The starting design is a 71-residue minibinder against YbgC, a bacterial acyl-CoA thioester hydrolase.

Target sequence: MESNFTKVRVIYADTDAMGIVYHTNYIRWFELGRNELMRQMGLAYVDLEKLGLLLPLTRVACHYLAPAKYDHLVIIETSFDYIKRASMKFNSRIWDENRSKLLVEGYTIHACTSMEGKIRRMPKLLLELAEKYHINKGESYD

Starting sequence: MIIEFSFTPKNLRRAKRVYRRLARKFGLDEPDSGVKARLEPDGTVVLAIPQERYSDASLQEIFSDLIRAAQ

Co-folded model of the target and the binder:
Amino acid sequence: MESNFTKVRVIYADTDAMGIVYHTNYIRWFELGRNELMRQMGLAYVDLEKLGLLLPLTRVACHYLAPAKYDHLVIIETSFDYIKRASMKFNSRIWDENRSKLLVEGYTIHACTSMEGKIRRMPKLLLELAEKYHINKGESYD
Amino acid sequence: MIIEFSFTPKNLRRAKRVYRRLARKFGLDEPDSGVKARLEPDGTVVLAIPQERYSDASLQEIFSDLIRAAQ
Repeated sequence: MESNFTKVRVIYADTDAMGIVYHTNYIRWFELGRNELMRQMGLAYVDLEKLGLLLPLTRVACHYLAPAKYDHLVIIETSFDYIKRASMKFNSRIWDENRSKLLVEGYTIHACTSMEGKIRRMPKLLLELAEKYHINKGESYD
Repeated sequence: MIIEFSFTPKNLRRAKRVYRRLARKFGLDEPDSGVKARLEPDGTVVLAIPQERYSDASLQEIFSDLIRAAQ
């Protein structure tokens, strides 16, 4: 399974007054990883927009294991979980610099929609990518 | 959009304390809160929040409190 790894330094602006990294910052890091994974696969988000499609986020889950620390480097790991007819899911992990300690793990779930927000079928290019890389398409149950 | 936070405190006593804090704070016996929390058998505490009900600052305050309480 194909994964993307992106390195980011934790800066002061990422932390609240108590020195705790903002929860929105972890969500932003998940987004960064998704964007880089899509580029790696030749499927930049702008290409979906040219087809009149968006992938709005419907759910984010974050399991916090250990804190990210100011001025340390973290590694964002992103991979596909599934690509289904009208939705897709990414898995995300955030590691310390050496990938020896898992800090956060989670996932994002997205709907495929028109620019007006109406549910649409996942484009053929994404479904074919799922087949090519054996990404779970889910057994479509009716 | 739903944001789900989860944490696994060091032991079940801390996990129960975190869960009770959530239940009290959000009135989890109230069906219309929109917030759901659960305590998993392995001691993981899960909180699911509809993002649109809370400002980013309020969510951060909740998040920070939970991280501190889970330690």

The binder's first strand pairs with the target strand spanning Thr58 to Tyr64, while its second helix rests against the region around target His23. All structures and binding effects described here come from computation, not measurement. Each design is compared with the parent sequence, the best obtained up to that point.

## Design 1: E4H and S6D

The predicted outcome of E4H with S6D is a large loss of binding. In the parent, binder Glu4 forms a salt bridge with target Arg59, and binder Ser6 hydrogen-bonds to target His63. The variant cannot be placed reliably. Losing the charge pair may contribute, but the two mutations are not separated.

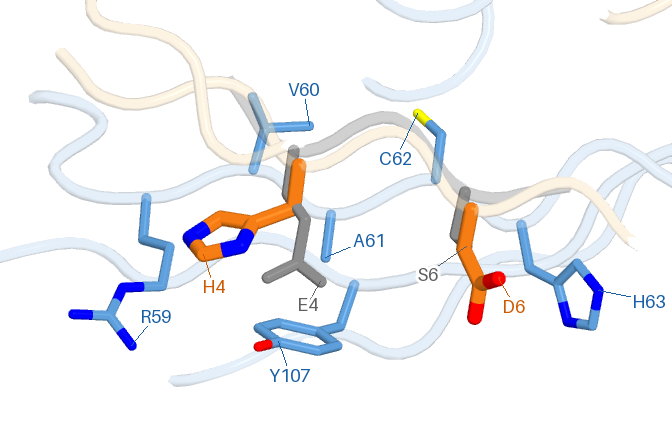
E4H and S6D near target Arg59 and His63, with old side chains in gray, new ones in orange and target residues in blue. In every panel, a dashed line is a polar contact in that particular model; the text follows the consensus of the predictions, so the two can differ.

## Design 2: S6A and F63Y

S6A with F63Y is likely to be detrimental to binding. Binder Ala6 keeps the backbone pairing but has no hydroxyl for target His63. Binder Tyr63 retains contact with target Ile20, His23 and Tyr64 but loses Tyr26, and binder Ser64 no longer bonds to target Asp16. Any of these losses could matter.

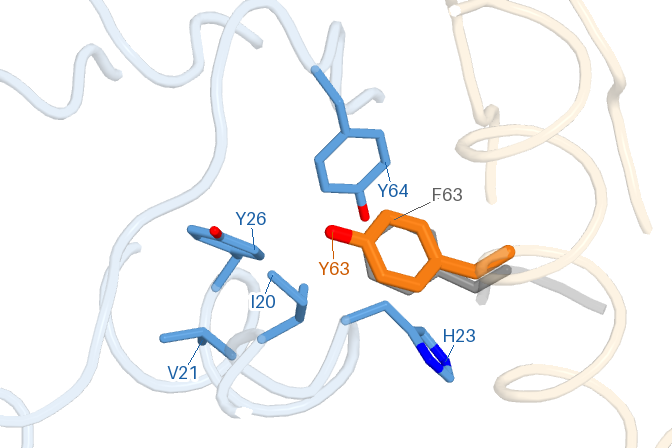
F63Y among target Ile20, His23, Tyr26 and Tyr64.

## Design 3: F7K and K25R

F7K with K25R is expected to strengthen binding. Binder Phe7 only grazes the target, whereas Lys7 lies against target Tyr64, plausibly through its aliphatic stem; binder Phe5 loses its contact with that ring. Position 25 makes no persistent contact in either form. Neither mutation can be credited alone, and both enter the parent sequence.

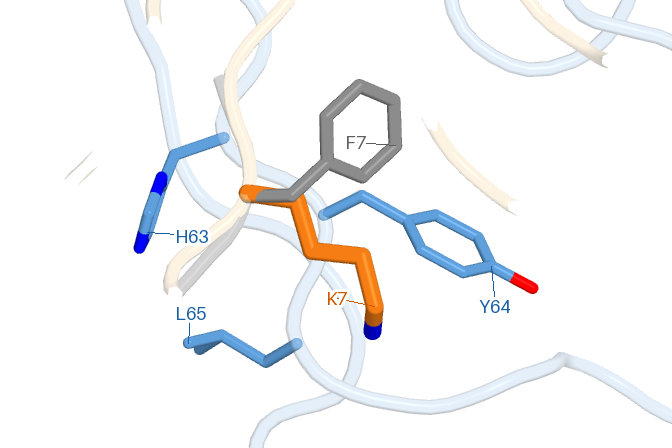
F7K beside target His63, Tyr64 and Leu65.

## Design 4: S6G

With S6G, the binder is predicted to bind much less strongly. Backbone bonds to target Cys62 and Tyr64 survive, but the side-chain bond to target His63 disappears and the binder shifts. This single mutation suggests that the serine hydroxyl helps position the strand; glycine's flexibility may add to the cost.

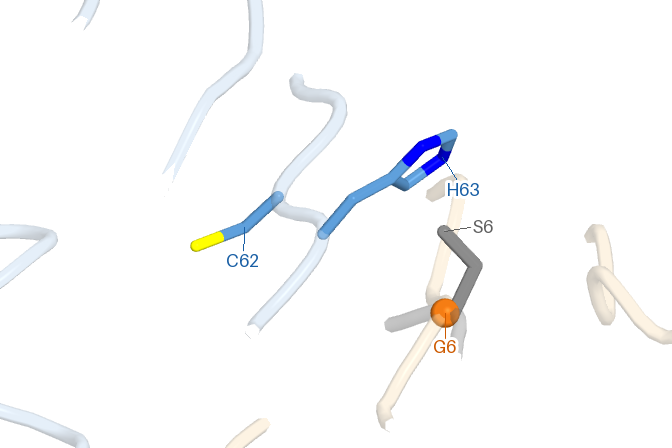
S6G beside target Cys62 and His63.

## Design 5: K7T and F63D

The computed outcome of K7T with F63D is a loss of binding. Binder Thr7 exchanges packing on target Tyr64 for a bond to its backbone. Binder Asp63 hydrogen-bonds to target His23 and Tyr64 but gives up Ile20 and Tyr26, while binder Gln60 loses its bonds to target His23. The new polar contacts apparently do not repay these losses.

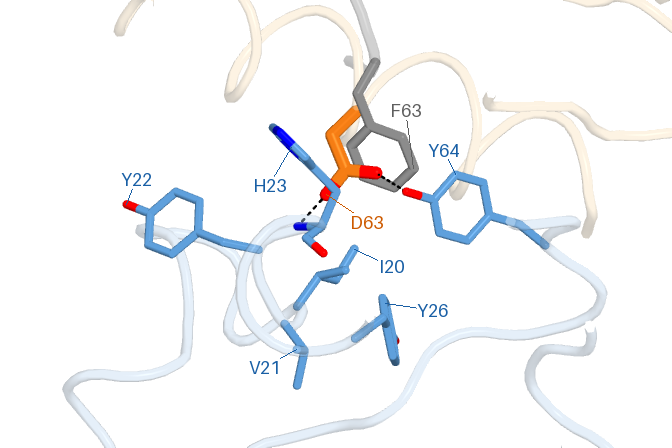
F63D among target Ile20, His23, Tyr26 and Tyr64.

## Design 6: I2W

I2W is likely to be highly detrimental relative to the parent sequence. Binder Ile2 forms backbone hydrogen bonds with target Thr58 and Val60 and rests against Arg59. Trp2 loses both bonds and makes only glancing contact, suggesting that the bulky indole disrupts this end of the strand pairing.

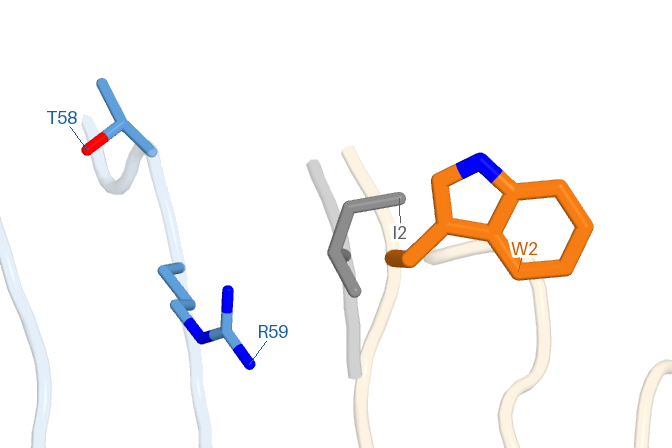
I2W beside target Thr58 and Arg59.

## Design 7: I2K and Q60L

I2K with Q60L is expected to weaken binding greatly. No dependable model of the complex emerges. Lys2 would put a positive charge near target Arg59, and Leu60 cannot reproduce the side-chain bonds from binder Gln60 to target His23. Either could be responsible.

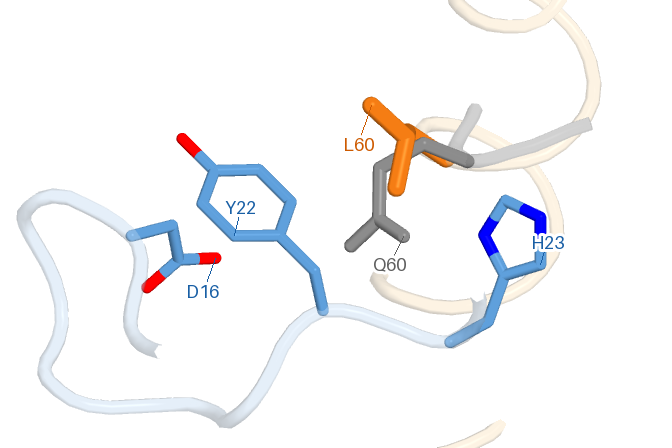
Q60L near target Asp16, Tyr22 and His23, with the variant superimposed on the parent's pose.

## Design 8: K7F and T8D

Carrying K7F and T8D, the binder is predicted to bind far less strongly. Binder Phe7 contacts target Tyr64, as Lys7 does, and binder Asp8, like Thr8, only brushes the target. The contacts do not explain the loss.

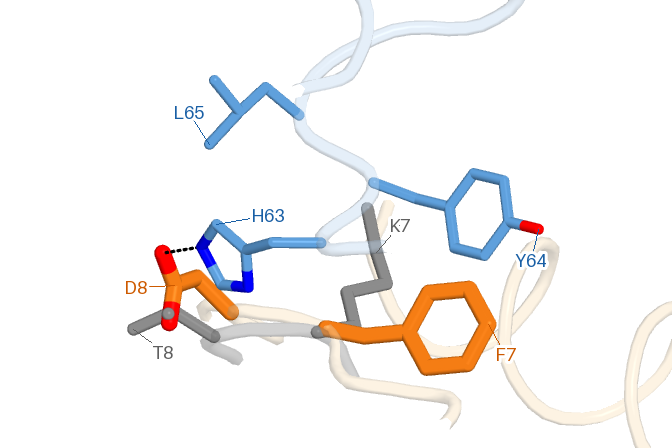
K7F and T8D near target His63, Tyr64 and Leu65.

## Design 9: F5N and I67E

The modelled outcome of F5N with I67E is a large loss of binding. In the parent, binder Phe5 meets target His23 and binder Ile67 meets target Tyr64. The variant has no well-defined placement, perhaps because polar side chains cover these rings poorly or destabilize the binder's own core.

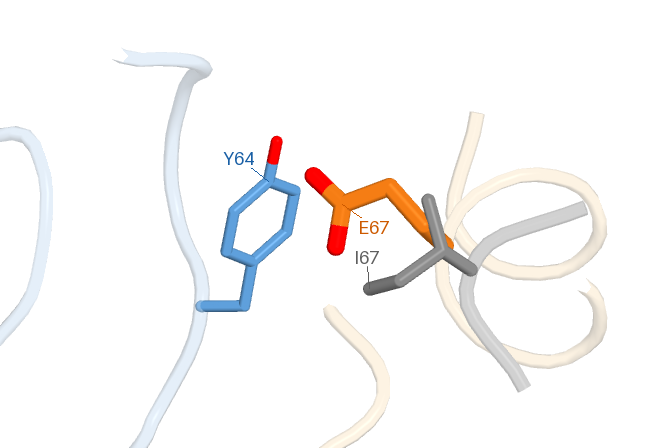
I67E near target Tyr64, with the variant superimposed on the parent's pose.

## Design 10: D56H and F63S

D56H with F63S is likely to harm binding severely. Binder Asp56 is marginal in the parent, but binder Phe63 spans target Ile20, His23, Tyr26 and Tyr64. The variant docks without confidence. Serine is probably too small to cover that patch, although His56 may also contribute.

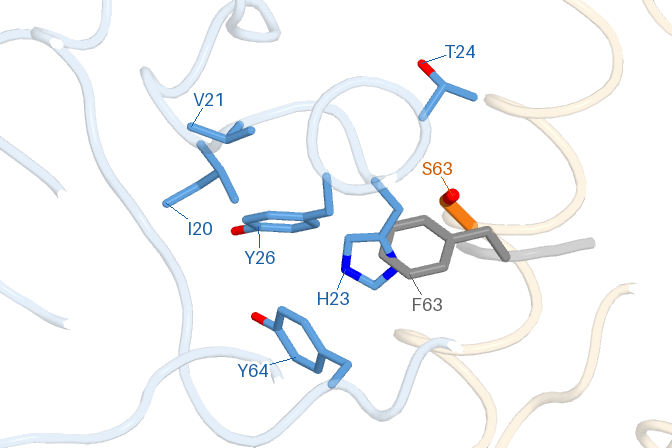
F63S among target Ile20, His23, Tyr26 and Tyr64.

## Design 11: K7R and D56Y

K7R with D56Y is expected to weaken binding sharply. The complex again cannot be modelled reliably. Binder Arg7 preserves the charge of Lys7, whereas binder Tyr56 replaces a small acid with a large ring near target His23 and Thr24. Crowding there is possible but unproven.

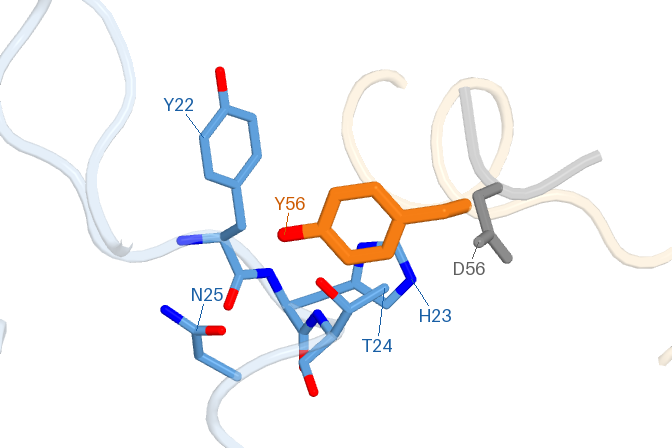
D56Y near target Tyr22, His23 and Thr24, with the variant superimposed on the parent's pose.

## Design 12: P50R

With P50R, the binder is predicted to bind much more strongly. Neither residue at this position, in the binder's third strand, maintains contact with the target, so the interface offers no explanation. Replacing proline restores a backbone NH and may improve the binder's own sheet. P50R joins the parent sequence.

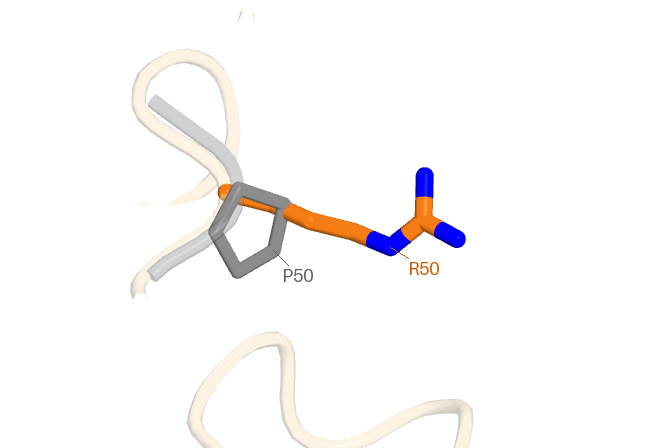
P50R, with no target residue close enough to be drawn.

## Design 13: I2P

The predicted outcome of I2P is a large loss of binding. Binder Pro2 keeps the backbone bond to target Val60 but loses the bond to Thr58 and the contact with Arg59. Proline has no backbone NH to donate, which probably frays the strand pairing.

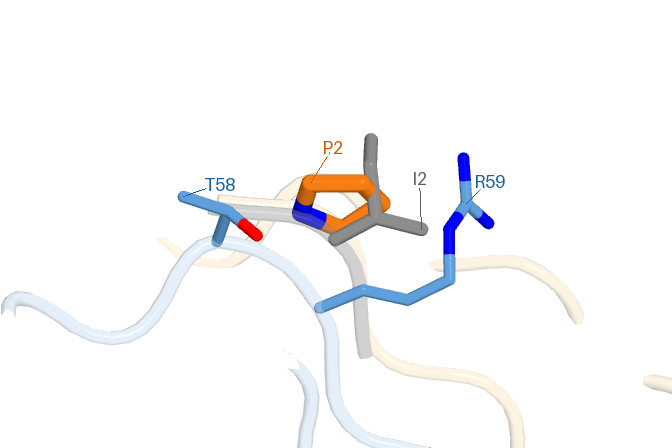
I2P beside target Thr58 and Arg59.

## Design 14: M1Y and I2M

M1Y with I2M is likely to be strongly detrimental to binding. Binder Tyr1 keeps target Leu57 and Thr58 and adds Val60, while binder Met2 reproduces the contacts of Ile2. The loss is thus not evident from the contacts, though isoleucine's branched, strand-favoring shape may matter.

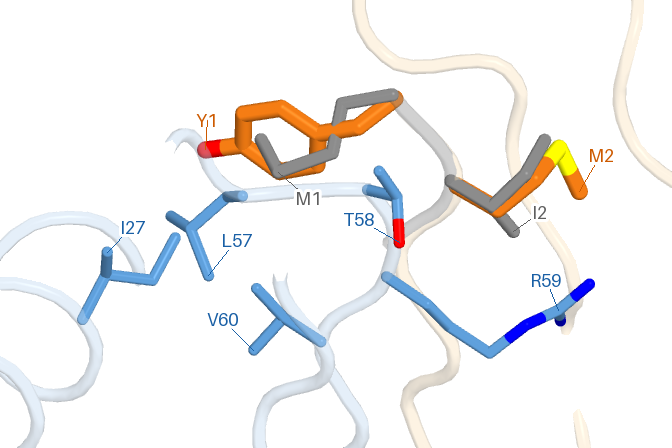
M1Y and I2M along target Leu57, Thr58, Arg59 and Val60.

## Design 15: L59F and Q60E

L59F with Q60E is expected to weaken binding considerably. Binder Phe59 loses the contact Leu59 makes with target His23 and only skims Thr24. Binder Glu60 gives up target Asp16, still bonds to His23 and gains the Thr24 backbone. Binder Asp56 loses target Thr24, and binder Phe63 loses target Tyr26 and Tyr64, suggesting that the helix sits differently.

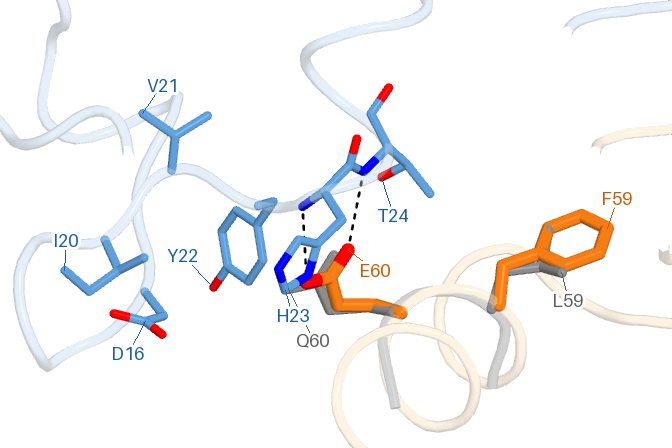
L59F and Q60E near target Asp16, His23 and Thr24.

## Design 16: D56E and Q60E

Given D56E and Q60E, the binder is predicted to bind more strongly. The longer binder Glu56 adds a hydrogen bond to target Thr24. Binder Glu60 loses target Asp16 but bonds to the backbone and side chain of both His23 and Thr24. This network apparently outweighs the contacts lost by binder Leu59 and Phe63. Since design 15 shares Q60E, the accompanying mutation seems decisive, though Q60E is never tested alone. Both mutations are retained.

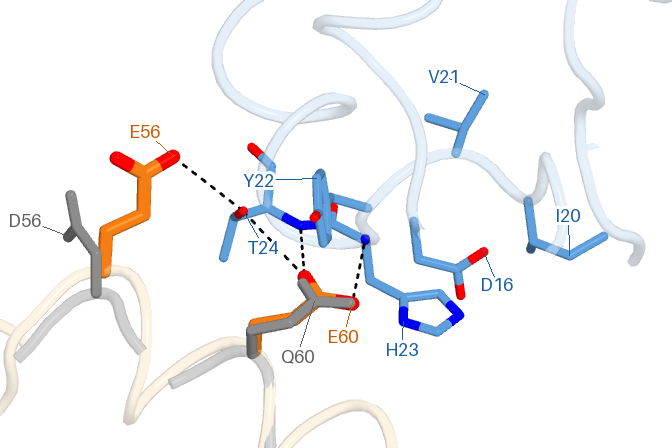
D56E and Q60E near target Tyr22, His23 and Thr24.

## What the target favors

Design 16 is the best overall, combining F7K, K25R, P50R, D56E and Q60E. Its interface is modelled with confidence, and its predicted binding far exceeds that of the starting design.

Final sequence: MIIEFSKTPKNLRRAKRVYRRLARRFGLDEPDSGVKARLEPDGTVVLAIRQERYSEASLEEIFSDLIRAAQ

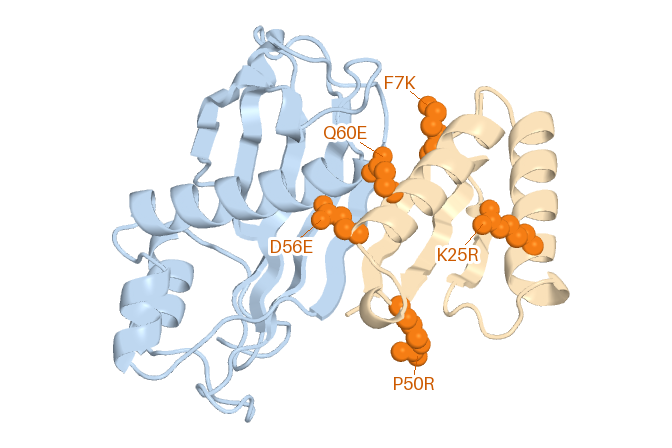
The final complex, with the target in pale blue, the binder in pale orange and side chains that differ from the start as orange spheres.

The predictions favor a binder strand paired with target Thr58 to Tyr64 through binder positions 2, 4 and 6. Single mutations support isoleucine at position 2, rather than tryptophan or proline, and serine at position 6, rather than glycine, facing target His63. Paired mutations give weaker support to an acid at position 4 opposite target Arg59 and to lysine at position 7 against target Tyr64.

Around target His23, Thr24 and Tyr64, the predictions favor hydrophobic cover from binder Phe5, Phe63 and Ile67, together with hydrogen-bond acceptors from binder Glu56 and Glu60. Designs with polar replacements at 5, 63 or 67, rings at 56 or 59, or leucine at 60 all fare worse, although each carries a second mutation. Away from the interface, arginine is strongly favored over proline at binder position 50.